Engineer: The target is the molybdopterin synthase sulfur carrier subunit from Acidobacteriota.

Target sequence: MNRQIQVKVLFFGATAEITKTREIDIEIPANMKAGELLNQITCKFPSLKNYSLLMAVNQEYANAEKILEDRDEIAIFTPVSGG

Starting nanobody: QVQLQESGGGLVQAGGSLRLSCAVSGSIFGIILNGWYRQAPGKQREFVASINDEGYTSYRDSVKGRFTISRDNAKNTVYLQMNSLKPEDTAVYYCNALYFKGGNRHRLKSYWGQGTQVTVSS

Folding the sequences together gives this model.
Amino acid sequence: MNRQIQVKVLFFGATAEITKTREIDIEIPANMKAGELLNQITCKFPSLKNYSLLMAVNQEYANAEKILEDRDEIAIFTPVSGG
Amino acid sequence: QVQLQESGGGLVQAGGSLRLSCAVSGSIFGIILNGWYRQAPGKQREFVASINDEGYTSYRDSVKGRFTISRDNAKNTVYLQMNSLKPEDTAVYYCNALYFKGGNRHRLKSYWGQGTQVTVSS
């Protein structure tokens, strides 16, 4: 099944500064893992690799094994350091 | 409409070399990331190498120094040069592209080829 799904990726603070956007819409293959999507994003924007990145899917913290579903919203952000 | 077609796989002895090609049909100018992934039987798909639209490359640690990704925009082709091959490199290799859909930099598509088999014999 080569079904494609639509997801939204959101950026905040340092990740928004590095990517120069607060959001992108992206079509990805069904059953793609959050960690695979994060890897594509950090390979496009290599300065992100200098940070400890956190993910949330639909406002809940997620790890790399989370299977993405159609219309998921994935936030990629850094821990708040110094407040 | 963009399509990706891998070629260059085959059977090679350990220590040998192969060059994989990923031909991009359609416009390469909207592609912001090209990558190679691989999957061995019974294993999860794993990242191998990538090159972004500014020329920055990334590699899986186990292939650094042995594999080189490059992009020839004039030929609409992405290459993976694989040297010093080991039996553990045996897998189906997939090329991938991340590109702007319809010219809108806020809308992207991640697209994959069908794969090419690489088999490294001892």

Analyst: All structures and binding outcomes here are computed predictions, not measurements.

Engineer: Numbering each chain sequentially, the first trial makes S58D in CDR2 and K109E in CDR3. S58 hydrogen-bonds to target K49, and K109 rests against target E27. What happens?

Analyst: The pair is predicted to improve binding and becomes the baseline. D58 forms a salt bridge with target K49 and touches target C43. E109 hydrogen-bonds to target Q4 but sits near the like-charged E27. The added contacts may outweigh that repulsion.

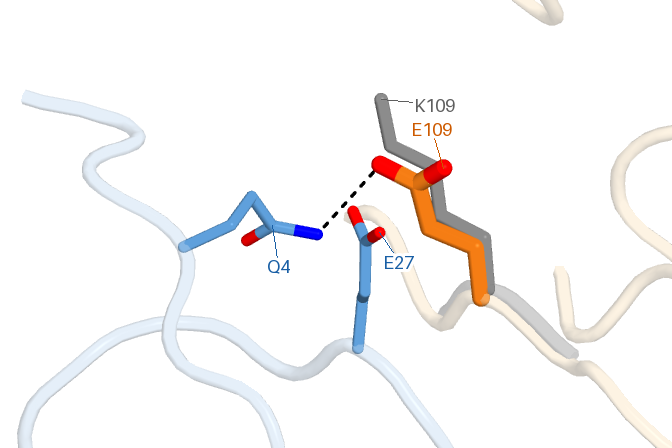
K109E beside target Q4 and E27, with the old side chain gray, the new one orange and target residues blue. These views use one predicted model apiece and draw its polar contacts as dashes; only those that persist from model to model count as bonds in the text.

Engineer: Next, E109K reverses that mutation beside target Q4 and E27, together with S110N. S110 has backbone bonds with target Q4 and E27, touches I28 and hydrogen-bonds to Q40.

Analyst: This is a predicted gain, so the baseline now carries S58D and S110N. N110 keeps those hydrogen bonds and adds another to the backbone of target E27, while K109 forms a salt bridge with E27. Both the extra bond and relief of the repulsion could contribute.

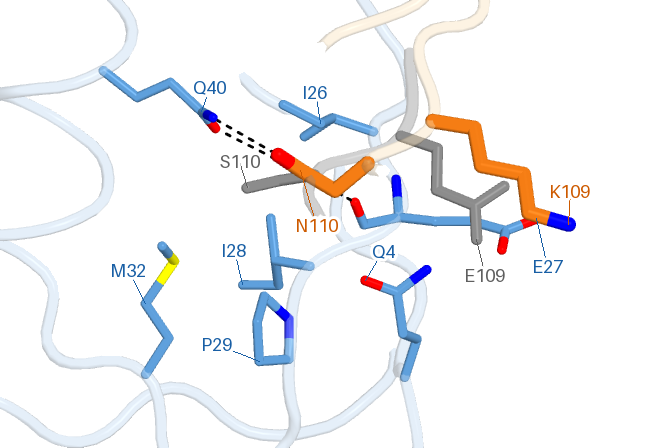
S110N and E109K with target residues including Q4, E27 and Q40.

Engineer: What about returning to serine with N110S, plus H106G? In CDR3, H106 hydrogen-bonds to target T21, lies against I24 and pairs backbones with D25.

Analyst: The predicted loss is large. G106 only grazes target I24 and D25, and S110 lacks asparagine's extra bond to target E27. Glycine's flexibility may loosen the pairing between CDR3 and the target strand, though either mutation could matter.

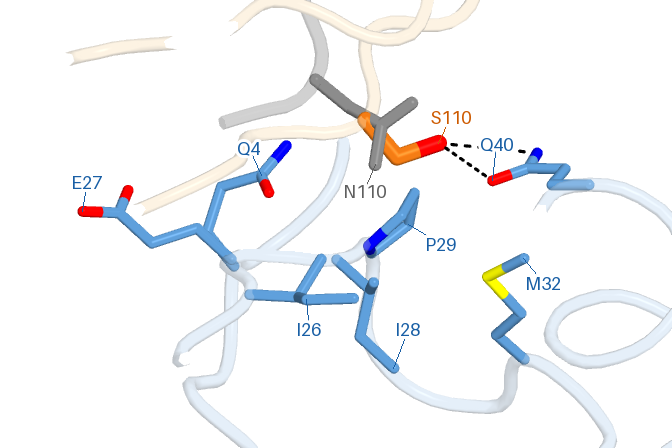
N110S with target residues including E27, I28 and Q40.

Engineer: Staying in CDR3, take L98T and R107K. L98 sits against target I26 and Q40, whereas R107 hardly reaches target D25.

Analyst: Together they are expected to reduce affinity sharply. T98 loses target I26 and only brushes Q40, and K107 remains peripheral. Binder L33 and N96 also lose Q40, suggesting that the smaller, polar threonine leaves this patch poorly filled.

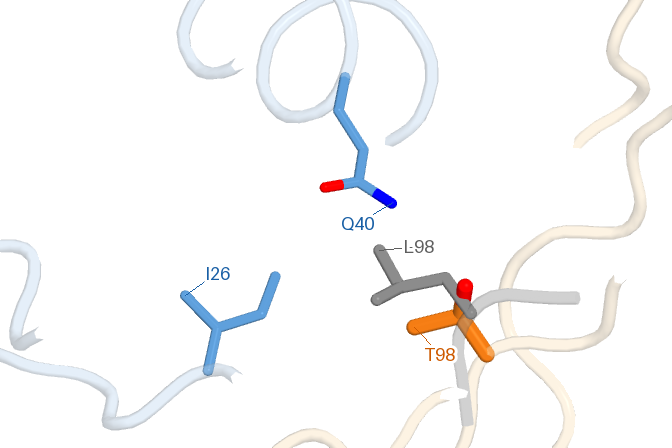
L98T beside target I26 and Q40.

Engineer: How do N96Q and L108R fare? N96 hydrogen-bonds to target Q40. L108 contacts target I24 and I26 while its backbone pairs with D25 and E27.

Analyst: They are predicted to be very harmful. The nanobody has no reliable placement, so new contacts cannot be read. Putting a charge against the target's isoleucines is plausibly costly, and the longer glutamine may also fit poorly.

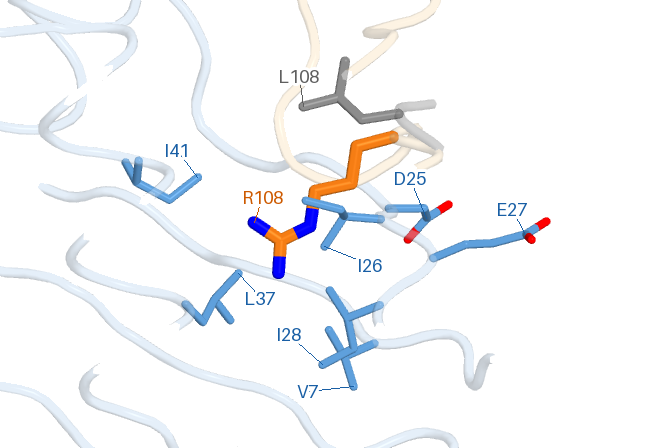
L108R laid onto the earlier design's pose, with target residues including I26, L37 and I41.

Engineer: Now D53Q in CDR2, with K109R. The old residues form salt bridges, D53 with target K44 and K109 with target E27.

Analyst: This is predicted to weaken binding greatly. R109 keeps its bridge, but Q53 offers K44 only a hydrogen bond, and binder W112 loses its bond to target Q4. Removing the negative charge opposite K44 is a possible cause, though arginine's share is unknown.

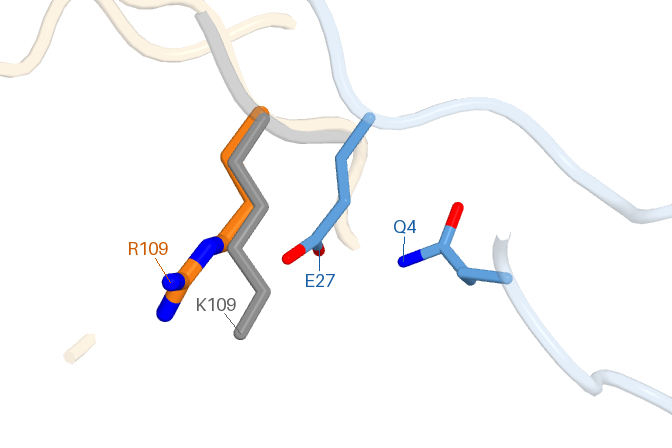
K109R beside target Q4 and E27.

Engineer: What of L98I with N110H? L98 touches target I26 and Q40, and N110 bonds to target Q4, E27 and Q40.

Analyst: They bring a large predicted loss. H110 keeps those bonds and adds packing against target I26, I28, P29 and Q40. However, I98 loses I26, and binder N96 and W112 lose their bonds to target Q40 and Q4. The ring or the altered branching may disturb neighbouring residues despite the added packing.

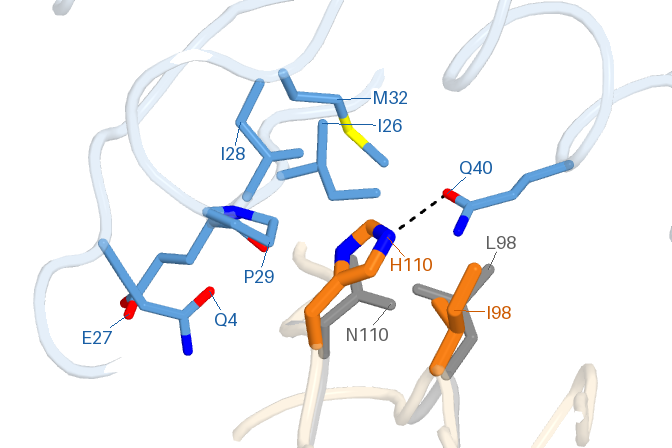
N110H and L98I with target residues including I26, P29 and Q40.

Engineer: Suppose R107K comes with K109S. R107 only skims target D25, while K109 has its salt bridge to target E27.

Analyst: That is predicted to be harmless, with no clear gain, so the baseline stays. K107 grazes target I24 and D25, and S109 hydrogen-bonds to target E27. The bridge from position 109 seems dispensable. This also points toward L98T in the earlier pairing with R107K, without isolating it.

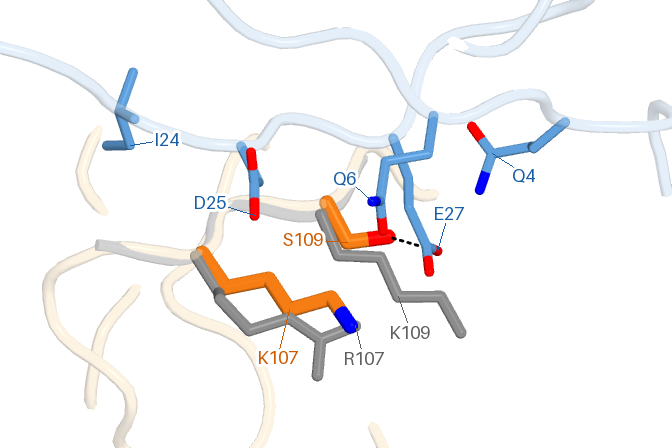
K109S and R107K with target residues including I24, D25 and E27.

Engineer: And L108V with K109H? These change the leucine against target I24 and I26 and the lysine paired with target E27.

Analyst: They are predicted to impair binding. V108 still touches both isoleucines, and H109 hydrogen-bonds to E27. But binder N110 loses its backbone pairing with target E27, L98 loses target I26, and W112 loses its bond to target Q4. Perhaps the shorter valine changes how the strand settles.

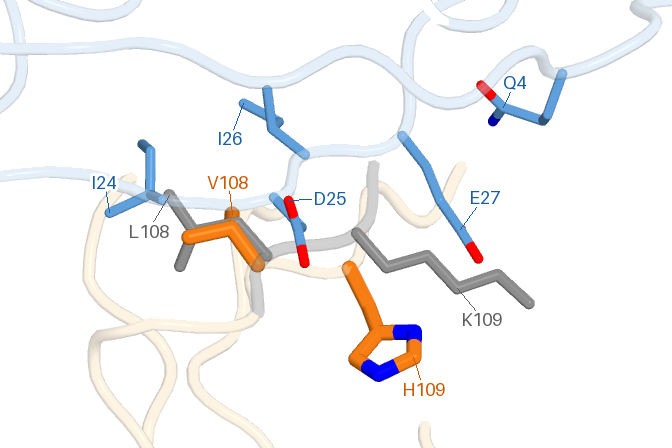
L108V and K109H with target residues including I24, I26 and E27.

Engineer: Next come N52S and L98A. In CDR2, N52 hydrogen-bonds to the backbone of target K44, while L98 spans target I26 and Q40.

Analyst: Affinity is expected to fall steeply. S52 merely brushes target C43, and A98 retains only target Q40. The nanobody shifts, bringing its F100 onto target I24, K44 and F45 while its F47 and S50 leave target C43. The shorter side chains probably fail to hold the original orientation.

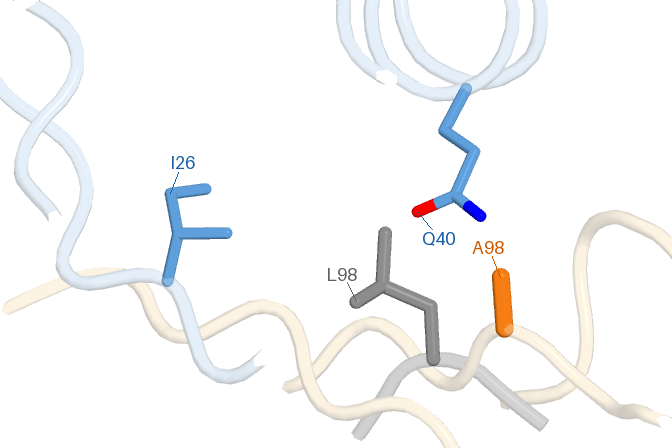
L98A beside target I26 and Q40.

Engineer: What if N52D and D53A move the negative charge along by a residue? At present N52 bonds to the backbone of target K44, and D53 pairs with its charge.

Analyst: The move is predicted to be severely harmful, and no dependable arrangement of the complex emerges. Alanine cannot form the salt bridge, and aspartate cannot donate a hydrogen bond as asparagine does, so both ways of holding K44 may suffer.

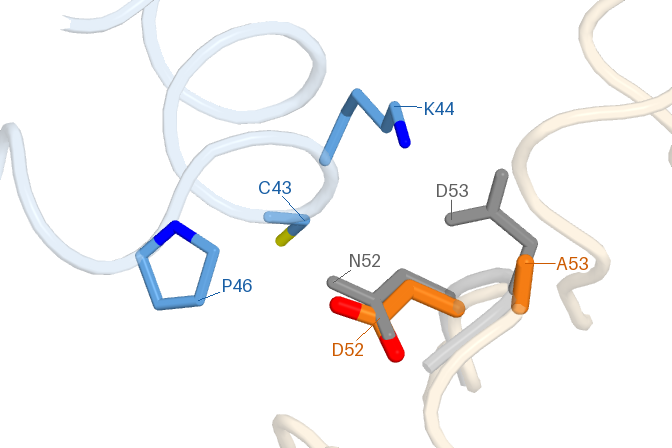
N52D and D53A laid onto the earlier design's pose, with target C43, K44 and P46.

Engineer: Consider L33E in CDR1, with K109H. Binder L33 nestles against target Q40 and C43, and K109 bridges to target E27.

Analyst: A large loss is predicted, with the complex too uncertain to assign contacts. Glutamate may pay a penalty for shedding water where leucine packs. K109H also appears in an earlier unfavorable pair, so it could share the blame.

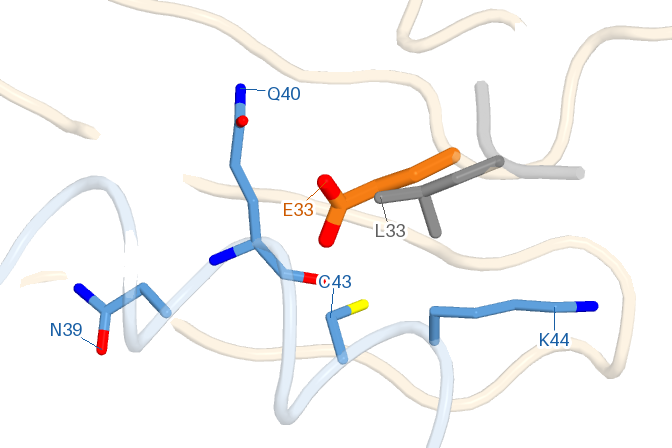
L33E with target N39, Q40, C43 and K44.

Engineer: How about L33S and D53T, replacing that leucine on target Q40 and C43 and the aspartate opposite target K44?

Analyst: These are predicted to weaken binding. S33 keeps only C43, and T53 makes no stable contact. The nanobody repositions, with its Y37 bonding to target Q40 and its N52 releasing the backbone of target K44. Losing both bulk and charge may let it slide along the helix.

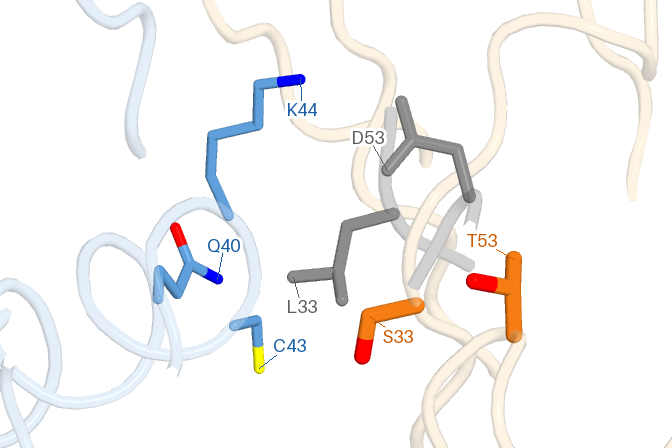
L33S and D53T with target Q40, C43 and K44.

Engineer: Now Y56A and N110G. In CDR2, Y56 leans on target P46, while N110 links target Q4, E27 and Q40.

Analyst: They are predicted to impair binding substantially. A56 scarcely reaches P46. G110 keeps the backbone bonds with Q4 and E27 but has no side chain to bond to E27 or Q40. Binder N96, L98 and W112 lose contacts too. Both the missing ring and the missing amide are plausible causes.

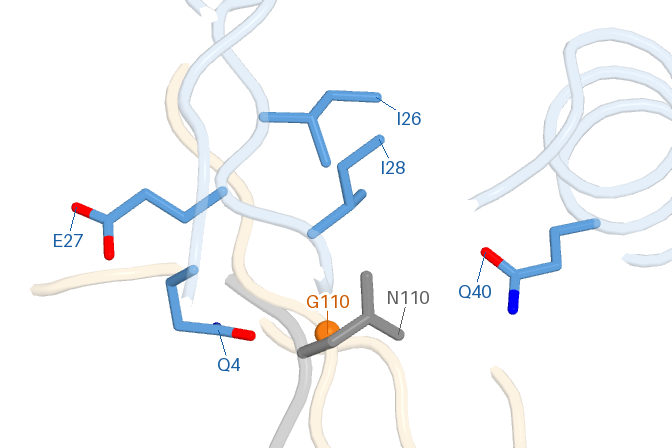
N110G with target residues including Q4, E27 and Q40.

Engineer: What do L33N and H106L do? L33 contacts target Q40 and C43, and H106 engages target T21, I24 and the backbone of D25.

Analyst: They are expected to reduce affinity greatly. N33 bonds to the backbone of target Q40 and touches C43 and K44. L106 stays against the target strand but cannot hydrogen-bond to T21. Binder F47 and D58 lose target C43, and L98 loses target Q40, so the new polar contact may come at the expense of surrounding packing.

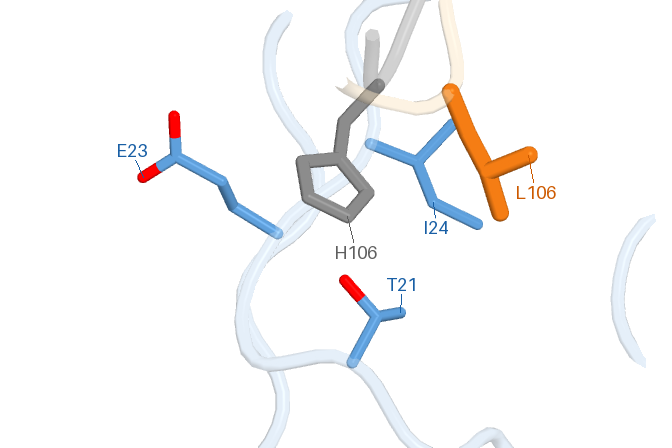
H106L beside target T21, E23 and I24.

Engineer: And L108F with K109I? L108 lies over target I24 and I26, and K109 forms the salt bridge with target E27.

Analyst: This pair is predicted to strengthen binding and becomes the baseline. F108 preserves the isoleucine contacts and the backbone pairing. I109 rests against E27, and binder R107 takes over the salt bridge. The larger ring may cover the hydrophobic patch better, and isoleucine suits an extended strand, but their effects are not separated.

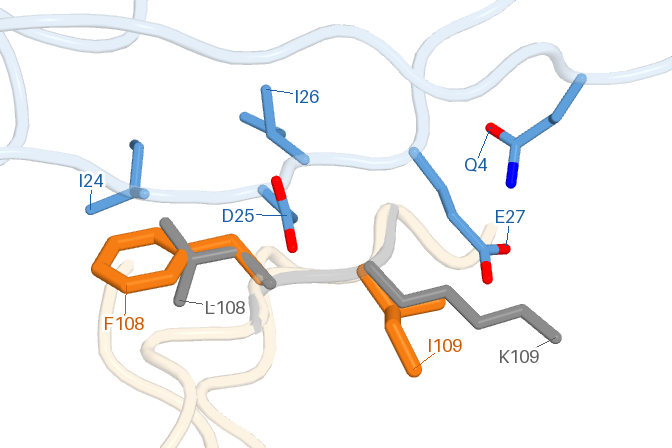
L108F and K109I with target residues including I24, I26 and E27.

Engineer: Which design comes out best overall?

Analyst: The one carrying S58D, L108F, K109I and S110N. It shows a large predicted gain over the start, with a confidently modelled interface.

Final sequence: QVQLQESGGGLVQAGGSLRLSCAVSGSIFGIILNGWYRQAPGKQREFVASINDEGYTDYRDSVKGRFTISRDNAKNTVYLQMNSLKPEDTAVYYCNALYFKGGNRHRFINYWGQGTQVTVSS

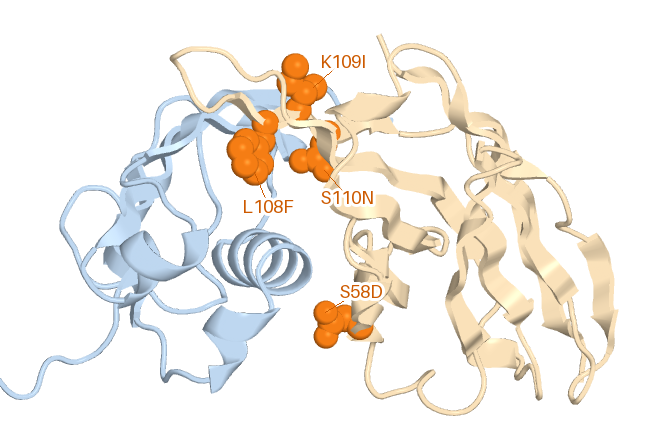
The whole final complex, with the target pale blue, the binder pale orange and side chains that differ from the start as orange spheres.

Engineer: What does this target want from a binder?

Analyst: The predictions favor a CDR3 whose backbone pairs with target D25 and E27, with sizeable hydrophobic side chains alongside: F108 over target I24 and I26, and L98 between target I26 and Q40. They also favor keeping H106 against the strand and an asparagine at 110 to link target E27 and Q40. Binder position 109 is more permissive, with lysine, serine and isoleucine each acceptable in the combinations tried.

On the target's helical side, they favor binder L33 against target Q40 and C43, the N52 amide at the backbone of target K44, and the Y56 ring on target P46. Acidic D53 and D58 complement target K44 and K49.

The predictions argue against charged residues at binder positions 33 and 108, polar replacements for L33, shrinking or rebranching L98, glycine at 106 or 110, and removing the charge at 53. Because the mutations come in pairs, each of these single-position preferences remains an inference.